# Reading a nanobody interface on a glutamine amidotransferase domain

The target is a GMP synthase-glutamine amidotransferase domain protein. The site on it consists mostly of strands and neighbouring loops, where charged side chains lie among small and hydrophobic ones.

Target sequence: MKIGILKTGHAPDIVQDELGDYEVMFAQLLDGHGFEFDHYNVVDEDFPTGPDAADGWLITGSKHGAYEDHPWIPPLEQLIRDIHASGRPLVGVCFGHQIIAQAMGGKVEKFGGGWQVGVTDYDIEGQRLPLNAWHQDQVTELPKGAQVVGSNAFCENAALLYGDRIYTIQPHPEFTATMIDRLIHHRAPGVVPPDLIAEAKAKLDQPTANATIAARMAEFFKRGASHGRSE

Starting nanobody (VHH) sequence: EVQLVESGGGVVQPGGSLRLSCAASGFTVSTHYLYWYRQAAGIERELIAAIDSDETTRYVDSVKGRFTISRDNSENTMYLQMNSLRAEDTGLYYCATRLWIGGILSSMYWGQGTLVTVSS

This is the structural model for those sequences.
């Protein structure tokens, strides 16, 4: 099964040299589930020809806000709607969660409580799962047809389900403790408040439920792909 | 039947304190996310504080350090302690919750609201 990864940003250059970019992180997260990966640098205006270029689609995180005025955002929103109409499965993570909600008619805003960074507990489908957070923006108004399947005290709409076609999450199952440590050192200073940086650093050794989320994402892709390819 | 009833609103001078209560029925406060929202005139409701079942709390920056959310499981009641009140804290205060239904969170359940006025 081929997954098209829509890259809406890049990891910091120094992180890319060590850990690879976002498509490498997602390929590692989903390793062992029988997927092949293509990627498209949507942030650099490199788009697929259409929804048929892959069996399923994944939208990555970004340092950009979904509400920002970039030439690649309106075409991405249209591609999201086209993928949805095609019946092919779509998964979004962090920015991907936000831009999908926006494309489907919801609203994304900067959260008035500031940043959420590092390991945080989420209730997802009624199960408490520790996952890494790294965001300031949130989905604040749900689009029609979205059901909330994950939440916590910081993020009311932390996971969304749109029928059997779209599954999105605000946390980063693709971020390891190493990735969080690198973000603390290379992206956070001067941007994320020092007390939040210290809290995230103190939690680096806590286990995460990345593999549990990876299995849920993989199952979602496989069920949706059989609907989209059935003949 | 889920019900939420706020109380403890009133008129207070700048720098003063109020304690809001949210009496809950139809669910157990110890096992749910509980929220405080406020609504100033002409503005949409905004989340200001939350507490989850493991006592993890969160606050928006505008109230952080001044407001404290808590609960009393024996009385099935949530509280908001508001200290160092400012004129911009004036508004209608709502408590809220959601329930899990088969792996999906319900729509938000709201109380009726309690009015807080901060004026000299």
């Amino acid at each position: 099964m081929k997954i098209g990864i829509l890259k809406t940003g890049h990891a910091p250059d120094i992180v890319q040299d060590e850990l690879g970019d976002y498509e490498v992180m997602f390929a590692q997260l989903l390793d062992g589930h029988g997927f092949e990966f293509d990627h498209y640098n949507v942030v650099d205006e490199d788009f697929p020809t259409g929804p048929d270029a892959a069996d399923g689609w994944l939208i990555t995180g970004s340092k950009h806000g979904a509400y920002e005025d970039h030439p690649w955002i309106p075409p991405l929103e249209q591609l999201i709607r086209d993928i949805h109409a095609s019946g092919r499965p779509l998964v979004g993570v962090c920015f991907g969660h936000q831009i999908i909600a926006q494309a489907m008619g919801g609203k994304v805003e900067k959260f008035g409580g500031g940043w959420q960074v590092g390991v945080t507990d989420y209730d997802i489908e009624g199960q408490r799962l520790p996952l890494n957070a790294w965001h300031q923006d949130q989905v604040t108004e749900l689009p029609k047809g979205a059901q909330v399947v994950g939440s916590n005290a910081f993020c009311e709409n932390a996971a969304l389900l749109y029928g059997d076609r779209i599954y999105t999450i605000q946390p980063h199952p693709e971020f390891t403790a190493t990735m969080i440590d690198r973000l603390i050192h290379h992206r956070a200073p001067g941007v994320v408040p020092p007390d939040l940086i210290a809290e995230a650093k103190a939690k680096l050794d806590q286990p995460t439920a990345n593999a549990t989320i990876a299995a849920r994402m993989a199952e979602f892709f496989k069920r949706g792909a059989s609907h989209g390819r059935s003949e | 039947e889920v019900q939420l009833v706020e109380s403890g609103g009133g008129v207070v001078q700048p720098g003063g304190s109020l304690r809001l209560s949210c009496a809950a029925s139809g669910f157990t406060v110890s096992t749910h996310y509980l929220y405080w929202y406020r609504q100033a005139a002409g503005i949409e409701r905004e989340l200001i504080a939350a507490i989850d079942s493991d006592e993890t709390t969160r606050y928006v920056d505008s109230v952080k350090g001044r407001f404290t959310i808590s609960r009393d499981n024996s009385e099935n009641t949530m509280y908001l302690q508001m200290n160092s009140l400012r004129a911009e804290d004036t508004g209608l205060y709502y408590c809220a919750t959601r329930l899990w239904i088969g792996g999906i969170l319900s729509s938000m359940y709201w109380g009726q609201g309690t009015l807080v006025t901060v004026s000299s």

All structures and outcomes here are predicted by a model, and none comes from an experiment. Numbering runs sequentially along each chain, without an antibody scheme. Each step makes one or more swaps in the parent sequence, meaning the best nanobody so far.

## CDR1 and CDR2

What does Y33H, a smaller ring in CDR1, do to the design? It is predicted to weaken binding. Tyr33 hydrogen-bonds to the target's Asp123 and Ser151 backbone, and lies against both residues as well as Asn152 and Ala153. The variant cannot be placed reliably, but histidine plausibly lacks the reach to serve all these partners. Tyr33 stays.

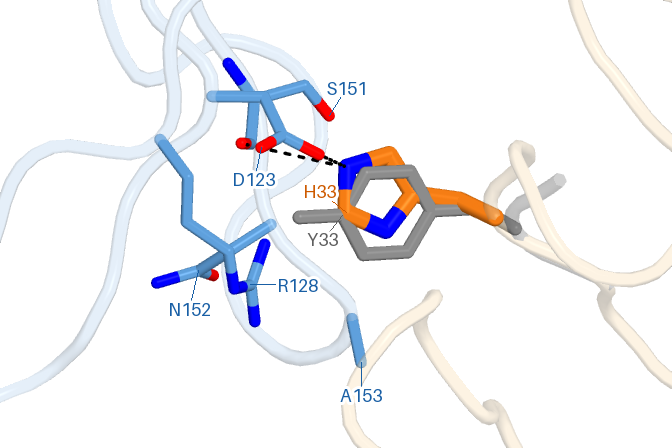
Y33H is shown with the old side chain in gray, the new one in orange, and target residues including Asp123, Ser151 and Asn152 in blue. In every panel, a dashed line is a polar contact in that particular model; the text follows the consensus of the predictions, so the two can differ.

How about D52F, which trades an acid in CDR2 for an aromatic ring? This variant is expected to be a weaker binder and is set aside. Asp52 forms a salt bridge with the target's Arg128. Where phenylalanine would sit is uncertain, but it has no charge to offer that arginine.

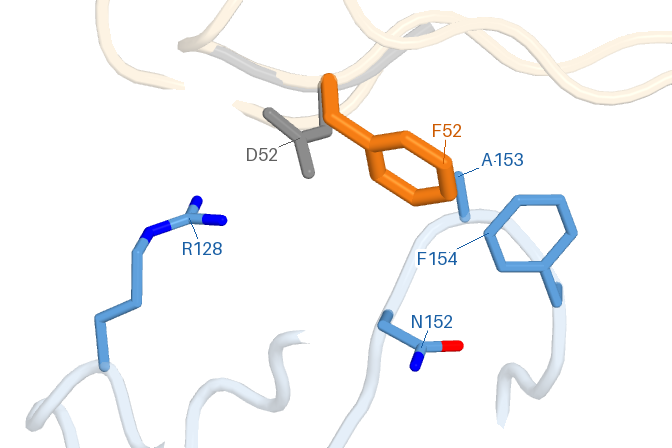
D52F is laid onto the parent's pose near target Arg128, Asn152, Ala153 and Phe154.

Further along CDR2, what comes of R58Y? The swap is expected to reduce affinity, so Arg58 remains. The arginine rests against the target's Ala153 and Phe154, a reminder that charged side chains can also provide packing. No dependable pose emerges for the variant; a rigid ring may follow this surface less well than a flexible chain.

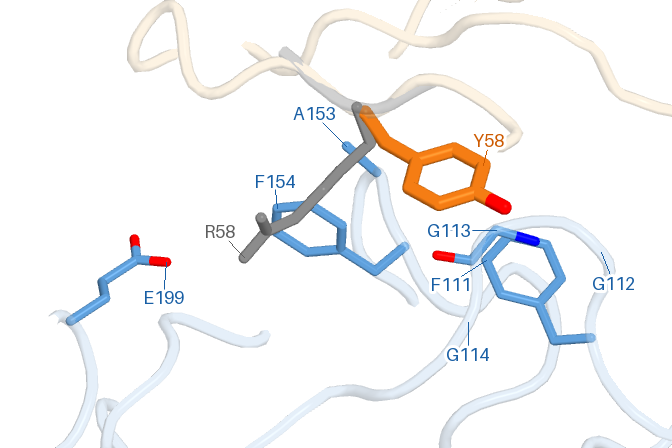
R58Y is overlaid on the parent's pose, with target residues including Phe111, Ala153 and Phe154.

## CDR3 and the target's strands

What happens when W100H shrinks a CDR3 side chain from two rings to one? Binding is predicted to weaken, and the parent sequence stands. Trp100 spreads across the target's Asp123, Glu125, Gly126 and Val149. Histidine's contacts are unresolved, though a small, polar ring would presumably cover less of this patch.

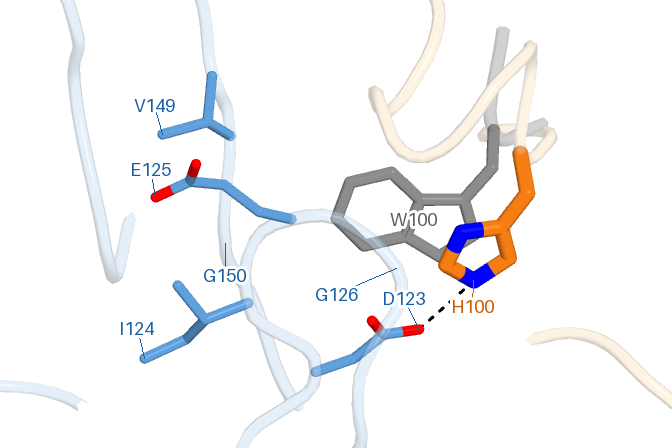
W100H appears beside target Asp123 through Gly126, Val149 and Gly150.

And W100Y, with a somewhat larger ring than histidine? It too is expected to give a weaker binder, so Trp100 is kept. The tyrosine variant has no trustworthy placement on the patch that tryptophan covers. Together the two swaps suggest that the breadth of the indole matters, beyond simply being aromatic.

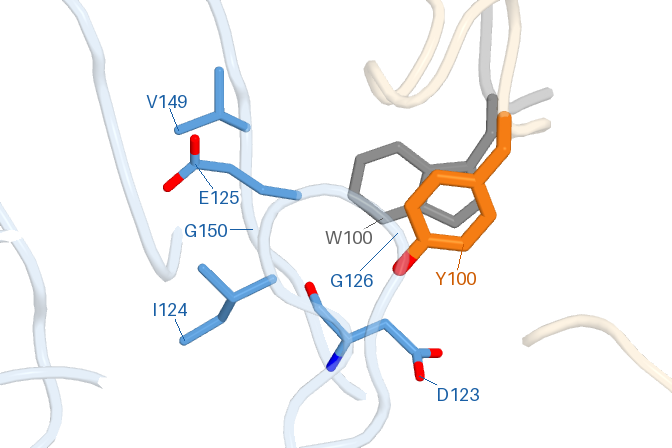
W100Y is drawn with target residues including Asp123, Glu125, Gly126 and Val149.

## Around the target's Gln147 to Glu156 stretch

What does Y35K, a positive charge in CDR1, bring? It is predicted to weaken binding and is dropped. Tyr35 only grazes the target's Ser151, Asn152 and Glu156. Lysine could in principle pair with that glutamate, but there is no reliable pose to support the idea, and the sparse contacts do not explain the result.

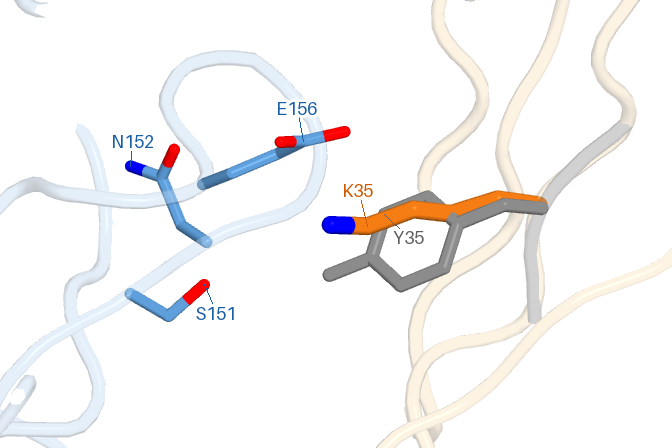
Y35K is superimposed on the parent's pose beside target Ser151, Asn152 and Glu156.

In CDR3, how does I104N fare, exchanging a hydrophobic side chain for an amide? Affinity is expected to fall, and Ile104 stays. Isoleucine leans on the target's Gln147, while asparagine's position is undetermined. Even a polar residue like glutamine has a hydrocarbon stem, which may favor a nonpolar neighbour.

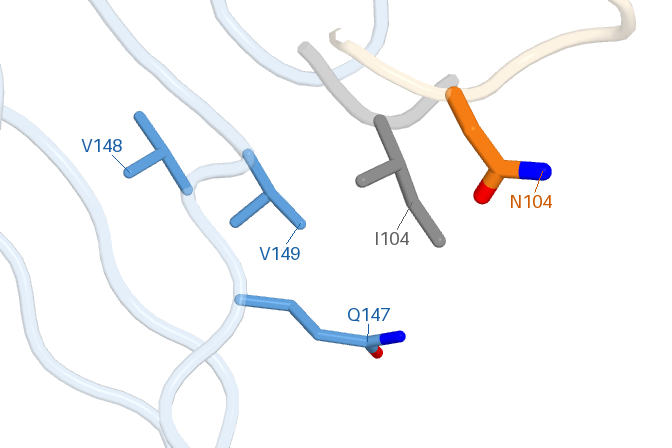
I104N is laid onto the parent's pose next to target Gln147, Val148 and Val149.

What if D52N keeps the shape of the CDR2 aspartate and removes its charge? This is also predicted to weaken binding, leaving Asp52 in place. The variant's pose is uncertain, but a neutral amide cannot reproduce the salt bridge to target Arg128. Since phenylalanine and asparagine both lack the charge, its loss is the likely common cause.

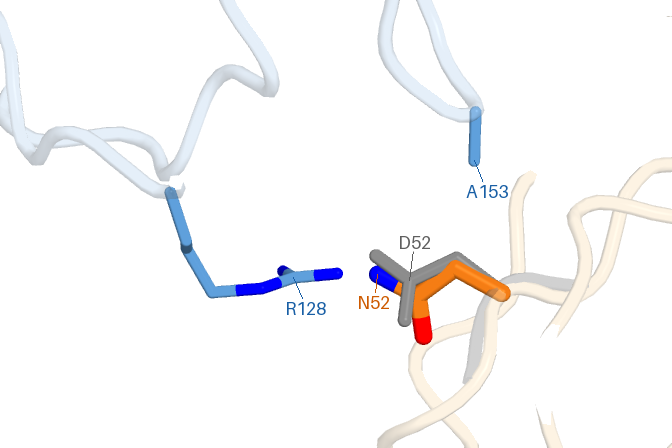
D52N is overlaid on the parent's pose with target Arg128 and Ala153.

Does R58T, a short branched side chain, suit CDR2? The result is expected to be a weaker binder, so the parent sequence is unchanged. Threonine cannot be located with confidence against the target's Ala153 and Phe154, where arginine lies. Taken with the tyrosine variant, this hints that the position needs both length and flexibility.

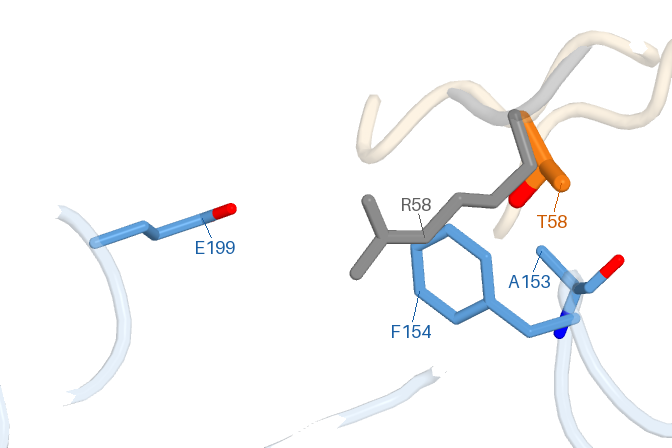
R58T is set onto the parent's pose near target Ala153, Phe154 and Glu199.

Back in CDR1, what is the effect of Y35N? It is expected to reduce affinity, and Tyr35 is retained. Tyrosine's glancing contacts with target Ser151, Asn152 and Glu156 again explain little, and the variant settles into no clear pose. Perhaps the ring supports the nanobody's own binding surface in a way that neither lysine nor asparagine can.

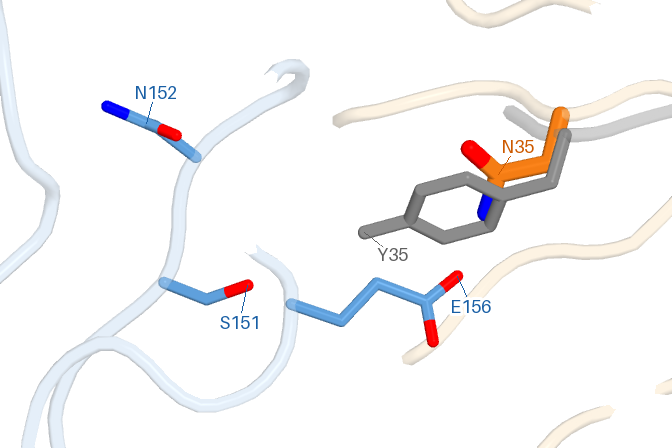
Y35N is shown alongside target Ser151, Asn152 and Glu156.

## Neighbours in CDR1

What follows from H32S, which replaces a CDR1 ring with a small polar side chain? The swap is predicted to strengthen binding and enters the parent sequence. Neither histidine nor serine keeps a steady contact with the target. Elsewhere, the nanobody's Trp100 gains packing against target Gly150, while its Tyr33 loses contact with target Ala153. The benefit may be indirect, through loop shape, but the contacts do not settle it.

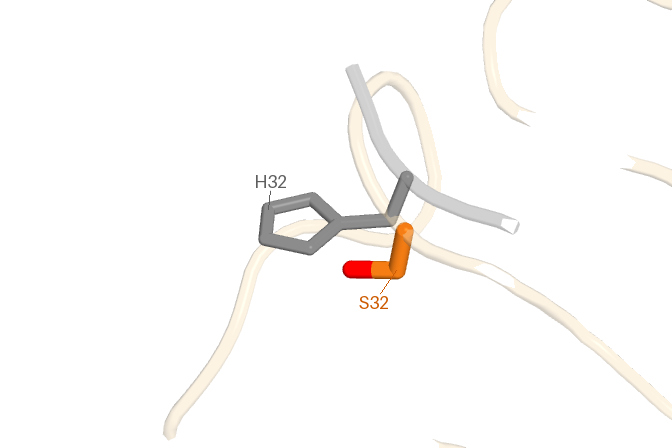
H32S is shown with no target residue close enough to draw.

Next door, how does the larger ring of Y33W compare? It is expected to be a far weaker binder, so Tyr33 stays. In the parent, tyrosine still hydrogen-bonds to the target's Asp123 and Ser151 backbone and touches Asn152; the tryptophan variant has no credible placement. With both a smaller and a larger ring disfavored, tyrosine's particular shape and hydroxyl seem to be what fits.

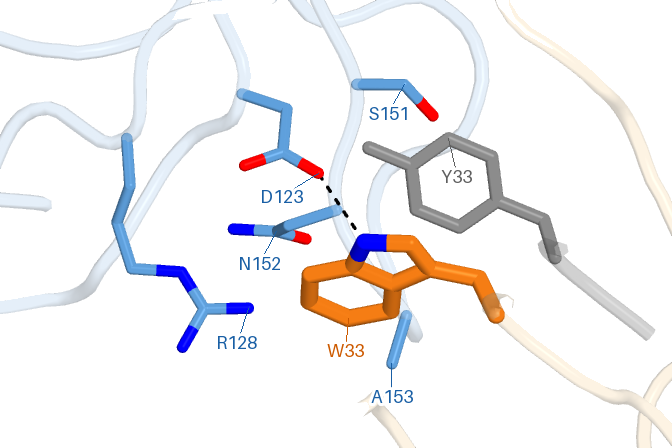
Y33W appears among target Asp123, Arg128, Ser151, Asn152 and Ala153.

## Along CDR3

What happens when G103Y puts a ring where CDR3 has no side chain? This is expected to enhance affinity, and Tyr103 is carried forward with Ser32. Glycine only brushes the target's Glu125 and Val149, whereas tyrosine packs against both. The added buried surface is a reasonable explanation.

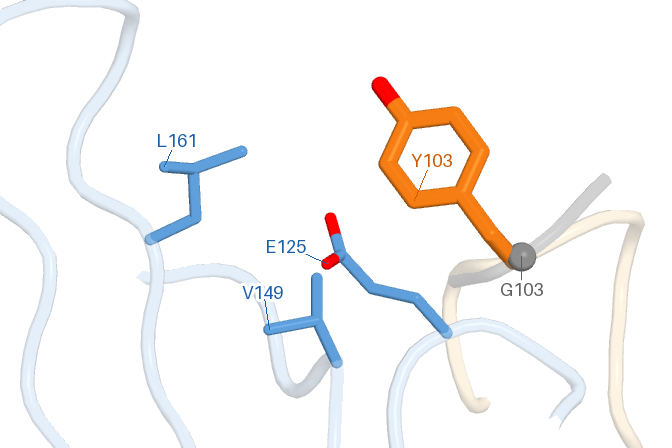
G103Y is drawn with target Glu125, Val149 and Leu161.

With Ser32 and Tyr103 present, what does W100Y do? It is predicted to weaken binding greatly and is not adopted. Trp100 now covers the target's Asp123, Val149 and Gly150, and the tyrosine variant again lacks a dependable pose. The extra ring nearby apparently does not make the indole dispensable.

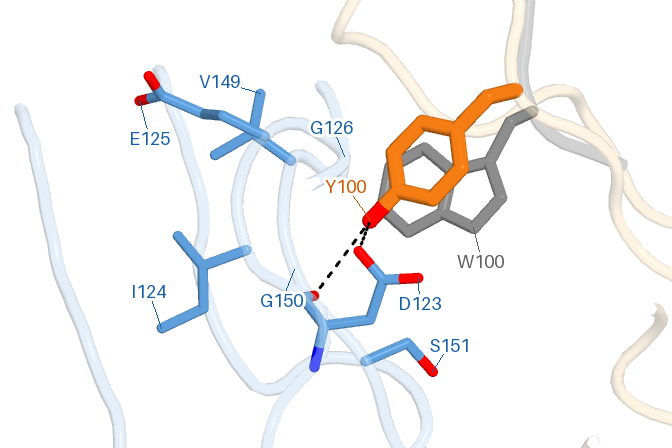
W100Y is seen against target residues including Asp123, Val149, Gly150 and Ser151.

## Across the three CDRs

What about E55G in CDR2 together with M108P in CDR3? The pair is expected to make a far stronger binder, and both swaps join the parent sequence. Position 55 has no lasting target contact before or after. Met108 skims the target's Glu156, and Pro108 has no steady partner.

The other changes lie elsewhere. The nanobody's Tyr35 gains packing on target Ala153, its Ala50 gains target Phe154, and its Tyr33 regains the hydrogen bond to the target's Ser151 backbone. Meanwhile, its Asp61 loses a backbone hydrogen bond with target Gly112, and its Tyr103 loses target Val149. Glycine permits unusual turns and proline restricts the backbone, so the loops may seat differently, but neither swap can be credited alone.

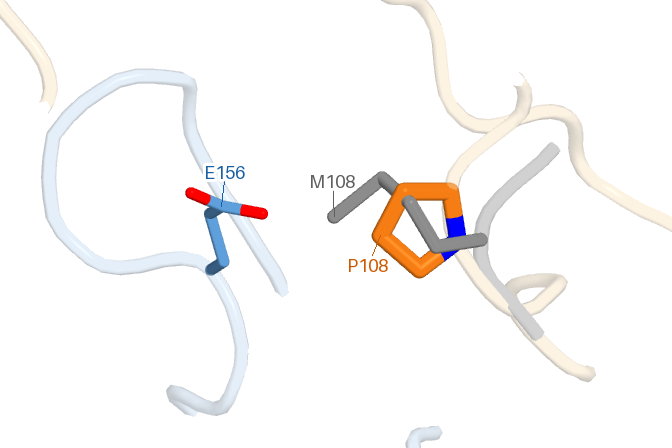
M108P is shown with target Glu156.

How does Y35I, a branched hydrophobic residue in CDR1, fare in this background? It is expected to reduce affinity sharply, so Tyr35 remains. The tyrosine now rests on the target's Ala153 and Glu156, while isoleucine's contacts cannot be established. Alongside lysine and asparagine, this suggests a need for tyrosine's ring that hydrophobicity alone does not meet.

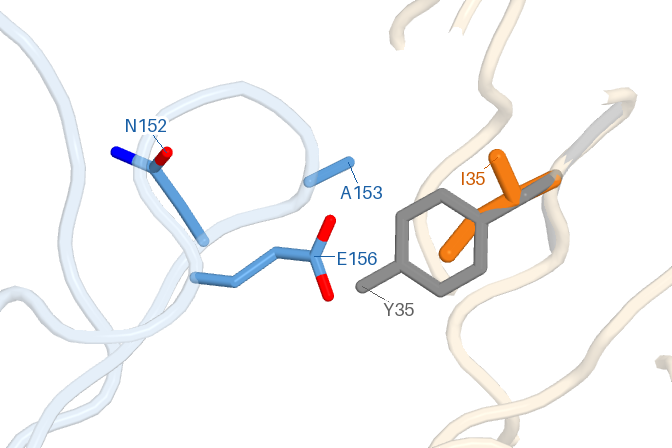
Y35I is laid onto the parent's pose near target Asn152, Ala153 and Glu156.

What results from D54G in CDR2 combined with R98G in CDR3? Binding is predicted to weaken greatly, and neither swap is kept. Asp54 forms a salt bridge with the target's Arg128, although it also sits near the like charge of target Asp121. Arg98 forms a salt bridge with target Glu156 and hydrogen-bonds to target Asn157. The variant's pose is unresolved, but glycines cannot supply these side-chain interactions. Either loss, or added loop flexibility, could be responsible.

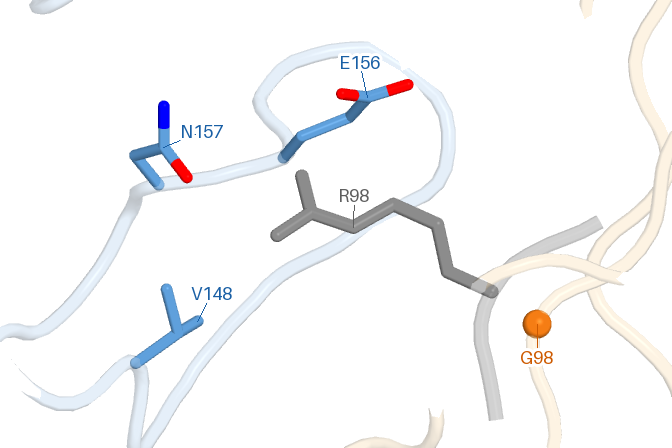
R98G appears beside target Val148, Glu156 and Asn157.

## The whole interface

The best design in the series carries H32S, E55G, G103Y and M108P. Its interface is modelled with confidence, and it is expected to be a far stronger binder than the start.

Final sequence: EVQLVESGGGVVQPGGSLRLSCAASGFTVSTSYLYWYRQAAGIERELIAAIDSDGTTRYVDSVKGRFTISRDNSENTMYLQMNSLRAEDTGLYYCATRLWIGYILSSPYWGQGTLVTVSS

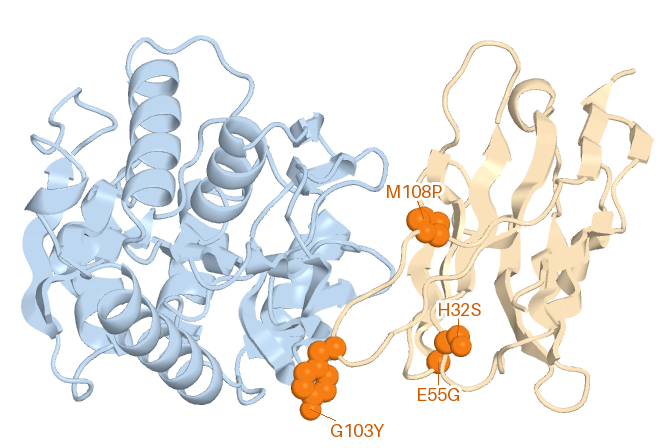
The final complex is shown with the target in pale blue, the nanobody in pale orange, and side chains that differ from the start as orange spheres.

So what does this target want from a binder? The predictions favor specific aromatics: Tyr33 to hydrogen-bond with target Asp123 and Ser151, Tyr35 against target Ala153 and Glu156, and the broad Trp100 over target Asp123 and Val149 through Ser151. Tyr103 extends the coverage to target Glu125 and Gly126.

Around these rings they favor matched charges, with Asp52 and Asp54 facing target Arg128 and Arg98 facing target Glu156, though Asp54 and Arg98 are only tested together. A long Arg58 suits target Phe154, and a hydrophobic Ile104 suits target Gln147. Away from direct contact, Ser32 and the pairing of Gly55 with Pro108 are preferred.

The predictions argue against resizing the nanobody's rings at 33 and 100, removing the ring at 35, neutralizing 52, putting tyrosine or threonine at 58, placing an amide at 104, or stripping the side chains from 54 and 98 together.